# Mutating a nanobody against a bacterial glutaredoxin

The starting design is a 119-residue nanobody sitting across a helix and neighboring loops of a bacterial glutaredoxin. All structures and binding outcomes here come from computation, not measurement.

Target sequence: MRTLEIELFTSPGCPRCARLRTLVDAYAARARSGVHVCVVDVVAELDRAVELGVRATPALVVDGRLVLTGTPTPARLRSLLDERLGRSRGKRE

Starting nanobody: QVKLQESGGGLVQPGGSLRLSCASSVPISSILLVGWYRQAPGKQRELVAGIRRDGSTKYADSVKGRFTISRDDAKNTVFLQMNSLTTEDTAVYYCNAYLLIDDDLESYWGQGTQVTVSS

Here is the predicted structure of the unmutated complex.
């Protein structure tokens, strides 16, 4: 079973990161399965952040690719993740 | 606003040594990663060595065992000791620093210092 791998890049004491975390956690909960969320401290993983082109937090990396920075609307986030989740589940077949 | 100033470049014979310095206008304890890059004419800029805030280091394969990066927090300076130099090391060497400013991961570059290895 393939899983959508979401990495949420955050920085210490970042309010906007907490808000995006809440949105992403809610998305994963509604999906029930096939979505894995990992919170990544940009300071602890600076080399990876630089390689991925992360220039600000929060940043959302999906399946190893930078997808957005900042805090989108809930509707935009869901649309973006639904699109990628559908591709991931389609590839299973 | 963050300023980096390189020094220590020059002309040296093959097999010689040089020590580069990168002085920072801000405490280097606040810098997440300081890197030395180099660019030879007609080539892309490449990473040479880096030192992280926790003191851990990384090196390009081409310089391992010959170059040593270090930091001196009291002097707000990062050093690159370059030994056993060859003509392949001829380049402009740049200092680069990463910081977090208001959740932005900002990078800053020095103006560069020329290293020329020639007989």
């Amino acid at each position: 079973m393939r899983t959508l791998e979401i990495e949420l890049f955050t920085s210490p004491g970042c309010p906007r990161c907490a808000r995006l975390r809440t949105l992403v956690d809610a998305y994963a909960a509604r999906a029930r399965s096939g979505v894995h969320v990992c919170v990544v401290d940009v300071v602890a993983e600076l080399d990876r952040a630089v390689e991925l082109g992360v220039r600000a937090t929060p940043a959302l990396v999906v399946d190893g690719r930078l997808v957005l920075t900042g805090t989108p609307t809930p509707a935009r986030l869901r649309s973006l993740l639904d699109e990628r989740l559908g591709r991931s589940r389609g590839k299973r077949e | 606003q963050v300023k980096l100033q390189e020094s220590g470049g020059g002309l040296v014979q093959p097999g010689g040594s040089l020590r580069l310095s990168c002085a920072s206008s801000v405490p280097i304890s606040s810098i997440l990663l300081v890197g030395w890059y180099r660019q030879a004419p007609g080539k892309q800029r490449e990473l040479v060595a880096g030192i992280r805030r926790d003191g851990s280091t990384k090196y390009a394969d081409s310089v391992k065992g010959r170059f040593t990066i270090s930091r001196d927090d009291a002097k707000n300076t990062v050093f690159l000791q370059m030994n056993s130099l060859t003509t392949e090391d001829t380049a402009v060497y740049y200092c680069n620093a990463y910081l977090l400013i208001d959740d932005d991961l900002e990078s800053y570059w020095g103006q560069g210092t020329q290293v020329t290895v020639s007989s």

Numbering is sequential along each chain. In CDR1, Leu32 and Leu33 rest on target Leu46, while in CDR2, Arg52 and Lys58 form salt bridges with target Asp47. CDR3 covers target Val42 and Val50 and pairs its backbone with target Arg55 and Thr57.

Each step mutates the template, meaning the best nanobody so far.

## Step 1: Tyr98 to His

Tyr98, in CDR3, leans on target Val50. Compared with the template, the His mutant is predicted to be equivalent, so Tyr stays. His reaches the same valine, suggesting either ring can cover it.

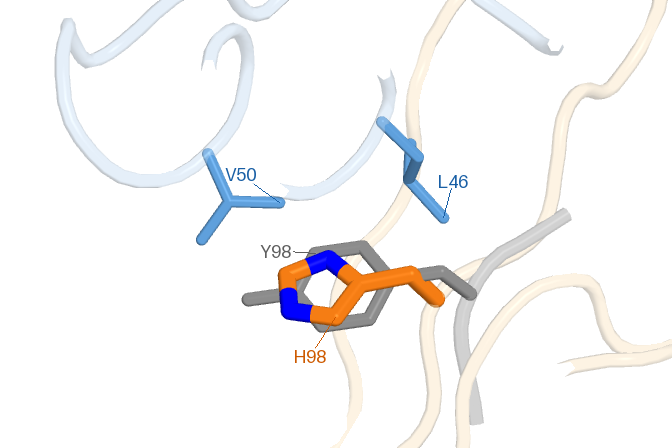
Tyr98 to His, with the old side chain gray, the new one orange, and target Leu46 and Val50 blue. Dashes in these pictures mark polar contacts in a single prediction; the text goes by what most predictions agree on, which may be fewer bonds.

## Step 2: Asp103 to Tyr, Leu105 to Glu

In CDR3, Asp103 hydrogen-bonds to target Ser11 and touches Cys14, while Leu105 lies against target Leu46 and Arg55. Applied to the template, the pair is predicted to disfavor binding and is dropped. No reliable pose emerges, so ring bulk and a charge beside nonpolar surface are only suspects.

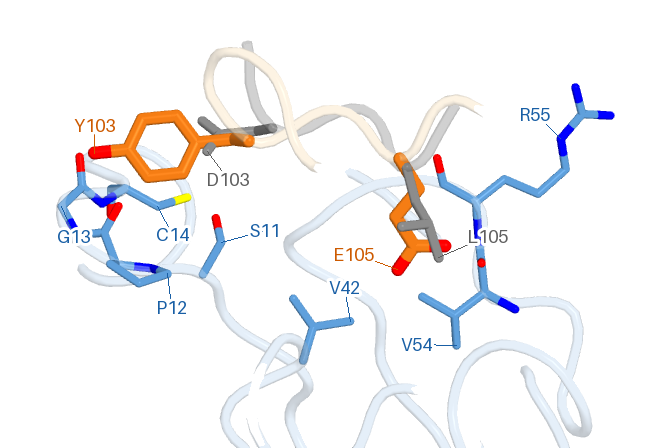
Asp103 to Tyr and Leu105 to Glu, overlaid on the earlier pose near target Ser11, Cys14 and Arg55.

## Step 3: Asp103 to His

Besides contacting target Ser11 and Cys14, Asp103 pairs with the target backbone at Thr57. For the His variant, predicted binding strength grows, making it the template. His keeps those contacts and adds a hydrogen bond to the backbone of target Gly13. That bond, or shedding the negative charge, plausibly explains the gain.

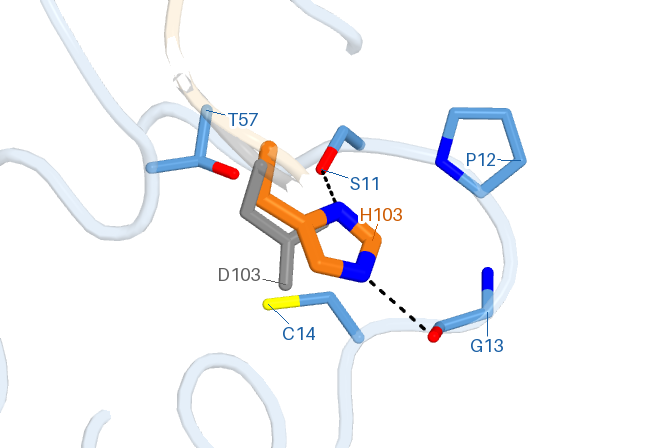
Asp103 to His beside target Ser11, Gly13, Cys14 and Thr57.

## Step 4: Leu32 to Phe, Leu100 to Phe

Leu32 touches target Leu46, and CDR3's Leu100 touches target Val42. Against the template, modelled binding is far worse, and both leucines stay. The mutant cannot be placed confidently; perhaps one or both rigid rings overfill this aliphatic patch.

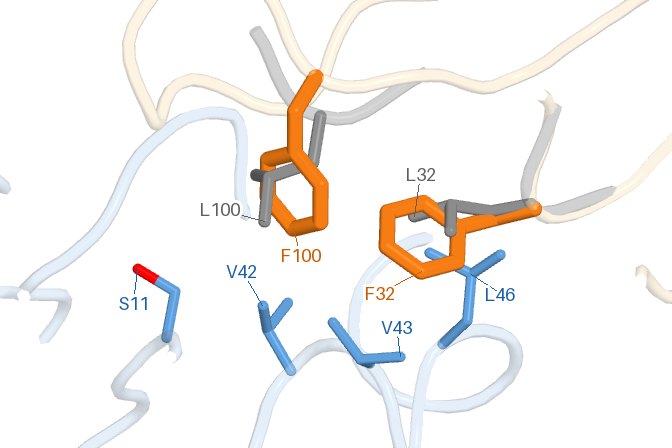
Leu32 to Phe and Leu100 to Phe, overlaid on the earlier pose near target Val42, Val43 and Leu46.

## Step 5: Leu32 to Ile, Tyr98 to Asp

Leu32 and Tyr98 cover target Leu46 and Val50, respectively. Together, the mutations are expected to disfavor binding and are discarded. Ile32 meets target Val43 and Leu46, but Asp98 leaves target Val50 and only grazes Leu46. Replacing a ring with a short, charged group is the likelier cost.

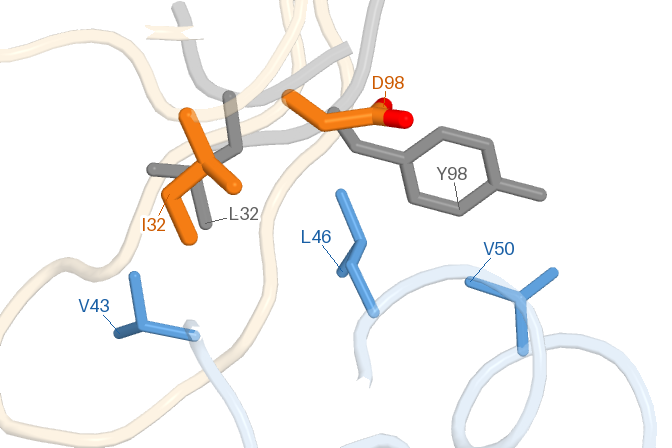
Leu32 to Ile and Tyr98 to Asp beside target Val43, Leu46 and Val50.

## Step 6: Asp104 to Asn, Leu105 to Arg

CDR3's Asp104 just brushes target Arg55 and Ala56, while Leu105 rests on target Leu46 and Arg55. For this variant, predicted binding strength shrinks sharply, and the template stands. There is no dependable pose, though repulsion between the new Arg and target Arg55 could contribute.

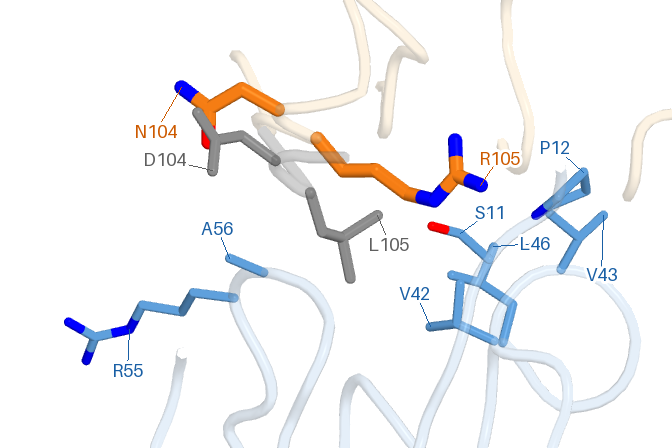
Asp104 to Asn and Leu105 to Arg, overlaid on the earlier pose near target Leu46, Arg55 and Ala56.

## Step 7: Arg52 to Tyr, Lys58 to His

Both CDR2 residues form salt bridges with target Asp47. The mutant is computed to be worse than the template and is set aside. Tyr52 touches target Leu46 and hydrogen-bonds to Asp47, while His58 finds no lasting partner. New CDR3 backbone bonds apparently cannot offset the lost salt bridges.

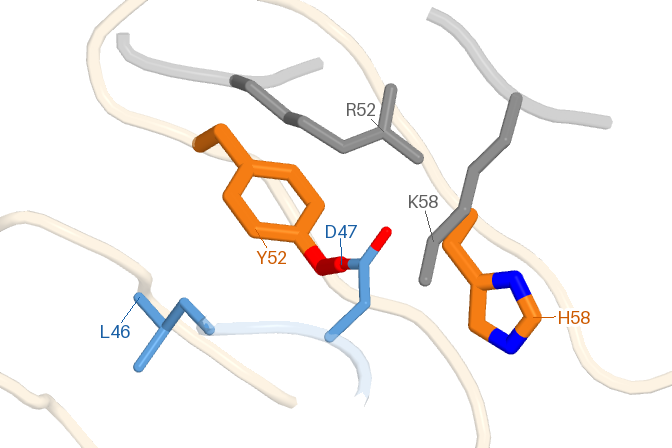
Arg52 to Tyr and Lys58 to His beside target Leu46 and Asp47.

## Step 8: Leu32 to Met, His103 to Glu

Leu32 sits on target Leu46, and His103 engages the target loop from Ser11 to Cys14. Applied to the template, these mutations strongly disfavor predicted binding, and neither is kept. The pose is uncertain. An acid at binder position 103 may be the problem, consistent with step 3, but Met32 could share the blame.

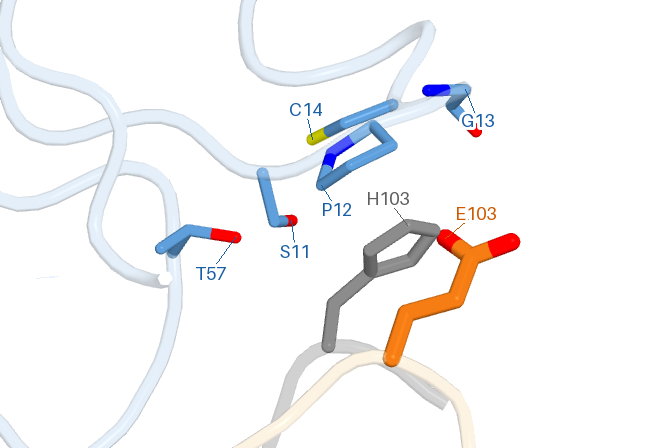
His103 to Glu, overlaid on the earlier pose near target Ser11, Gly13 and Cys14.

## Step 9: Leu33 to Phe, Lys58 to Arg

Leu33 contacts target Leu46, and Lys58 pairs with target Asp47. For this variant, modelled binding strength grows, and it becomes the template. Phe33 covers target Val50, Arg58 bridges target Asp47 and Glu51, and binder Tyr98 gains a hydrogen bond to the backbone of target Val54. The ring and the broader charged group may both suit the helix, but this step cannot separate them.

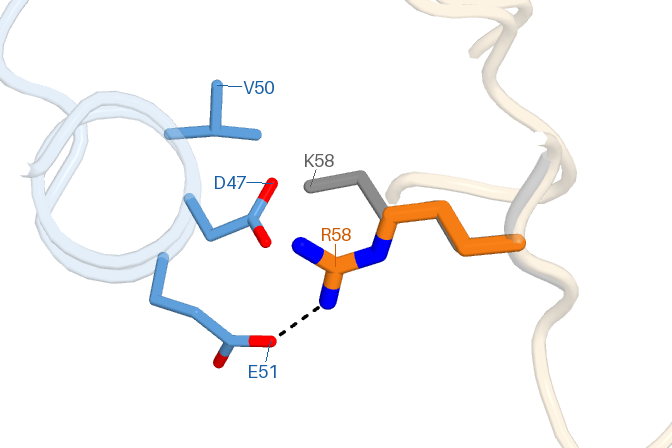
Lys58 to Arg near target Asp47, Val50 and Glu51, with the old binder overlaid on the new pose.

## Step 10: Arg52 to Lys, Leu100 to Asp

Arg52 pairs with target Asp47, and Leu100 now rests on target Val43. The prediction is far worse than for the template, which stays. Lys52 preserves the salt bridge and touches target Leu46, whereas Asp100 makes no stable contact. Lost hydrophobic packing is the likelier cause.

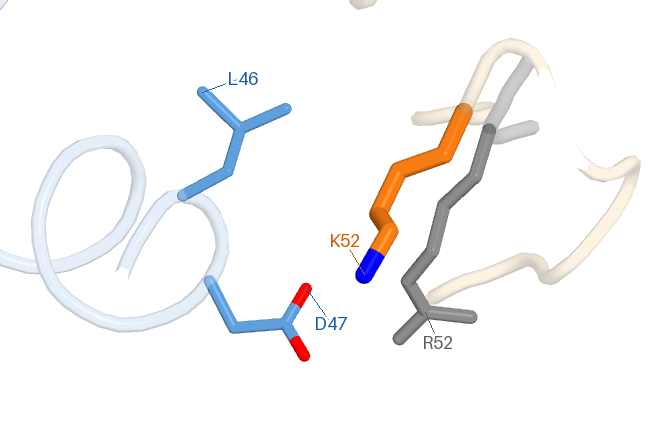
Arg52 to Lys beside target Leu46 and Asp47.

## Step 11: Ile31 to Leu, Asp104 to Glu

Ile31, in CDR1, has no consistent target contact, and Asp104 now forms a salt bridge with target Arg16. These mutations are predicted to favor binding, and both join the template. Leu31 still lacks a partner, while Glu104 keeps the bridge and also touches target Cys14. Its extra reach may help, though an indirect effect of Leu31 remains possible.

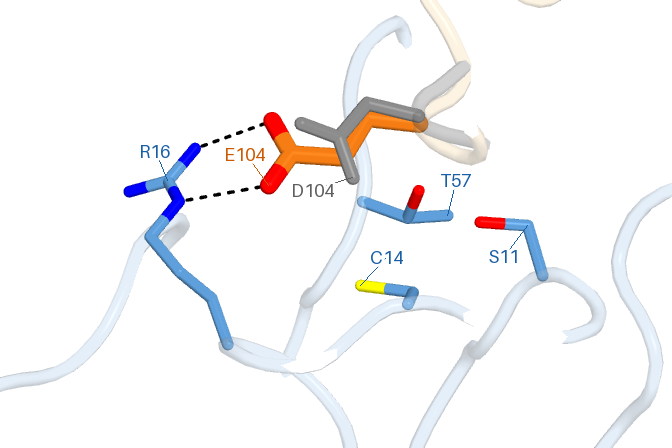
Asp104 to Glu beside target Cys14 and Arg16.

## Step 12: Phe33 to Asn, Glu104 to Ser

Phe33 covers target Val50, and Glu104 meets target Cys14 and Arg16. For this variant, expected binding strength shrinks, so it is dropped. The nanobody shifts: Asn33 touches target Leu46, Ser104 merely skims target Arg55 and Ala56, and the salt bridges to target Arg16 and Glu51 disappear. Either mutation could be responsible.

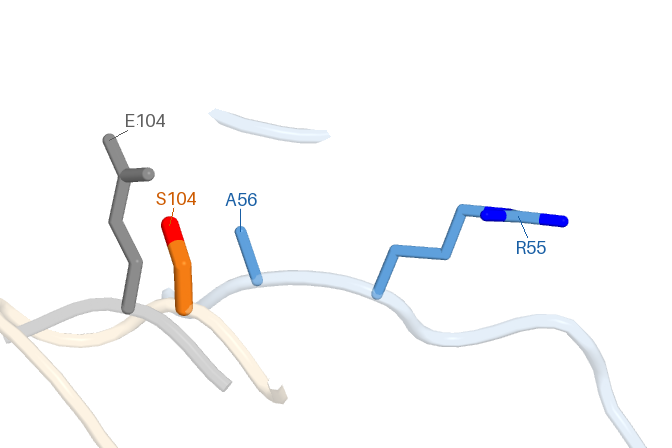
Glu104 to Ser near target Arg55 and Ala56, with the old binder overlaid on the new pose.

## Step 13: Ser30 to Asn, Phe33 to Asn

CDR1's Ser30 has no regular partner, while Phe33 sits on target Val50. Computed binding is far worse, leaving the template unchanged. Asn30 finds no partner either, and Asn33 moves to target Leu46 as the pose shifts. Binder Tyr98 loses its bond to target Val54, and binder Leu100 leaves target Val43, suggesting Phe33 helps seat CDR3. The contacts do not explain why this loss exceeds step 12's.

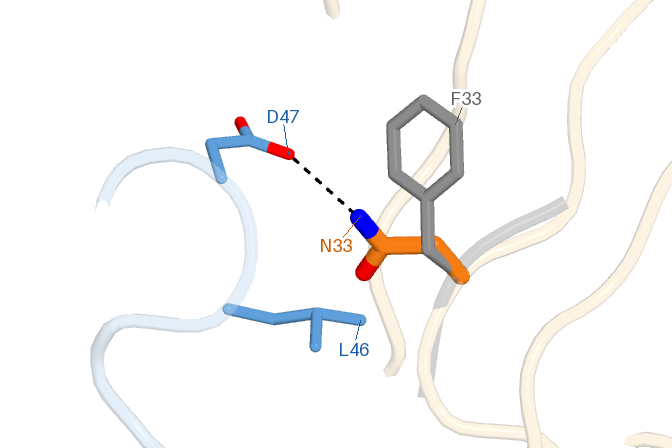
Phe33 to Asn near target Leu46 and Asp47, with the old binder overlaid on the new pose.

## Step 14: Arg58 to Lys

Arg58 currently pairs with target Glu51. Applied to the template, the mutation is predicted to be binding-neutral, and Arg stays. Lys only brushes target Asp47, so the Glu51 bridge looks dispensable, hinting that Phe33 mattered more in step 9.

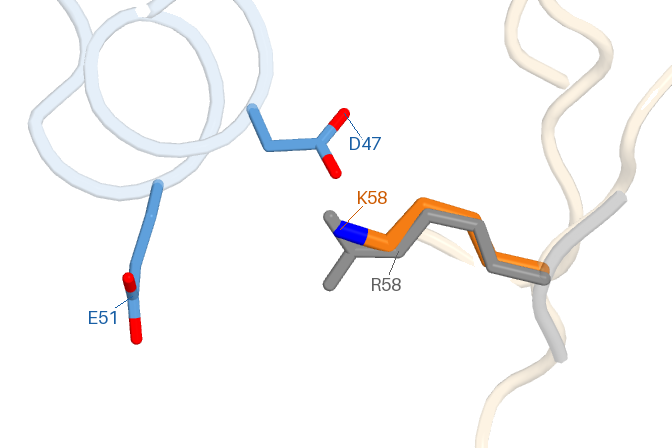
Arg58 to Lys beside target Asp47 and Glu51.

## Step 15: Phe33 to Asn, Arg58 to Lys

Phe33 and Arg58 contact target Val50 and Glu51, respectively. For this variant, predicted binding strength shrinks, and the template holds. In a shifted pose, Asn33 touches target Leu46, Lys58 bridges to target Asp47, and binder Tyr98 and Leu100 again lose contacts. Since Lys58 alone is neutral, losing Phe33 is the probable cause.

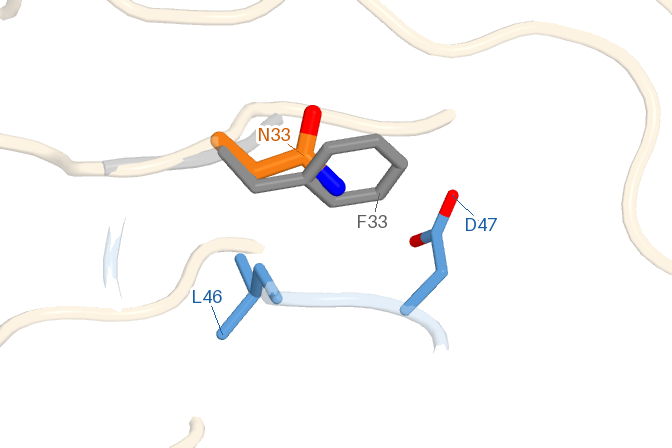
Phe33 to Asn beside target Leu46 and Asp47, with the old binder superimposed on the new pose.

## Step 16: Arg58 to Glu, Ser107 to Gly

Arg58 bridges to target Glu51, while CDR3's Ser107 lies against target Arg55 and pairs with its backbone. Modelled binding is far worse than the template's, and neither mutation is kept. No trustworthy pose results. Glu58 may repel the helix's acids, and Gly107 may loosen the paired backbone.

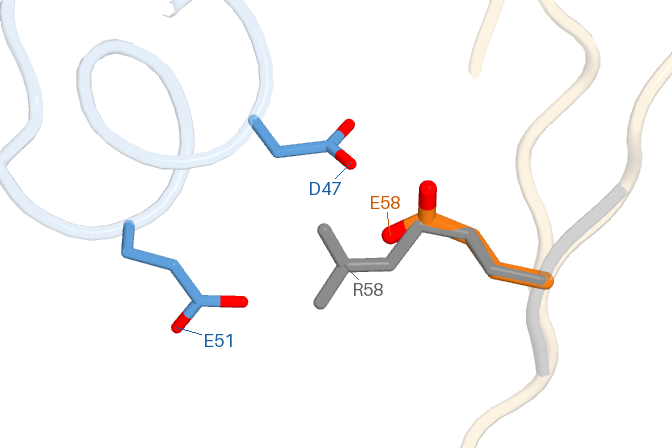
Arg58 to Glu, overlaid on the earlier pose near target Asp47 and Glu51.

## What this target wants

The best design carries Ile31 to Leu, Leu33 to Phe, Lys58 to Arg, Asp103 to His and Asp104 to Glu. It is predicted to bind far better than the start, with a confidently modelled interface.

Final nanobody: QVKLQESGGGLVQPGGSLRLSCASSVPISSLLFVGWYRQAPGKQRELVAGIRRDGSTRYADSVKGRFTISRDDAKNTVFLQMNSLTTEDTAVYYCNAYLLIDHELESYWGQGTQVTVSS

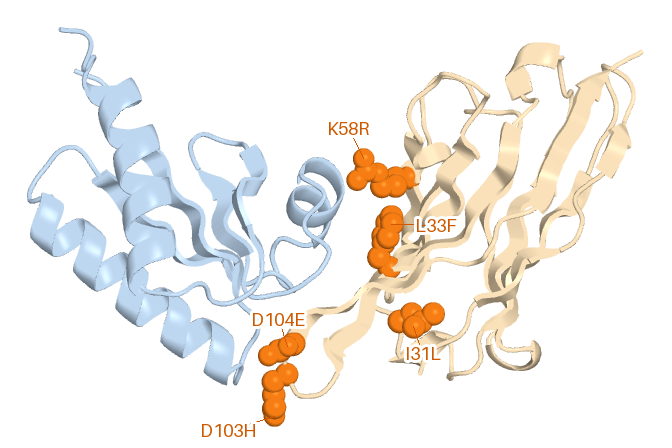
The final complex, with the target pale blue, the binder pale orange and the mutated side chains as orange spheres.

The predictions favor hydrophobic cover over target Val42, Val43, Leu46 and Val50: Phe at binder position 33, a ring at 98, and leucines at 32, 100 and 105. Around that patch, they favor positive residues at binder positions 52 and 58 facing target Asp47 and Glu51, His103 against the target's Ser11 loop, and Glu104 reaching target Arg16. Binder Leu105 and Ser107 supply backbone pairing with target Thr57 and Arg55.

They disfavor Asn at binder position 33, charges at 98, 100 or 105, acids at 58 or 103, and Phe at both 32 and 100. Most of these warnings rest on paired mutations, so His103 and Phe33 are the best-supported individual choices.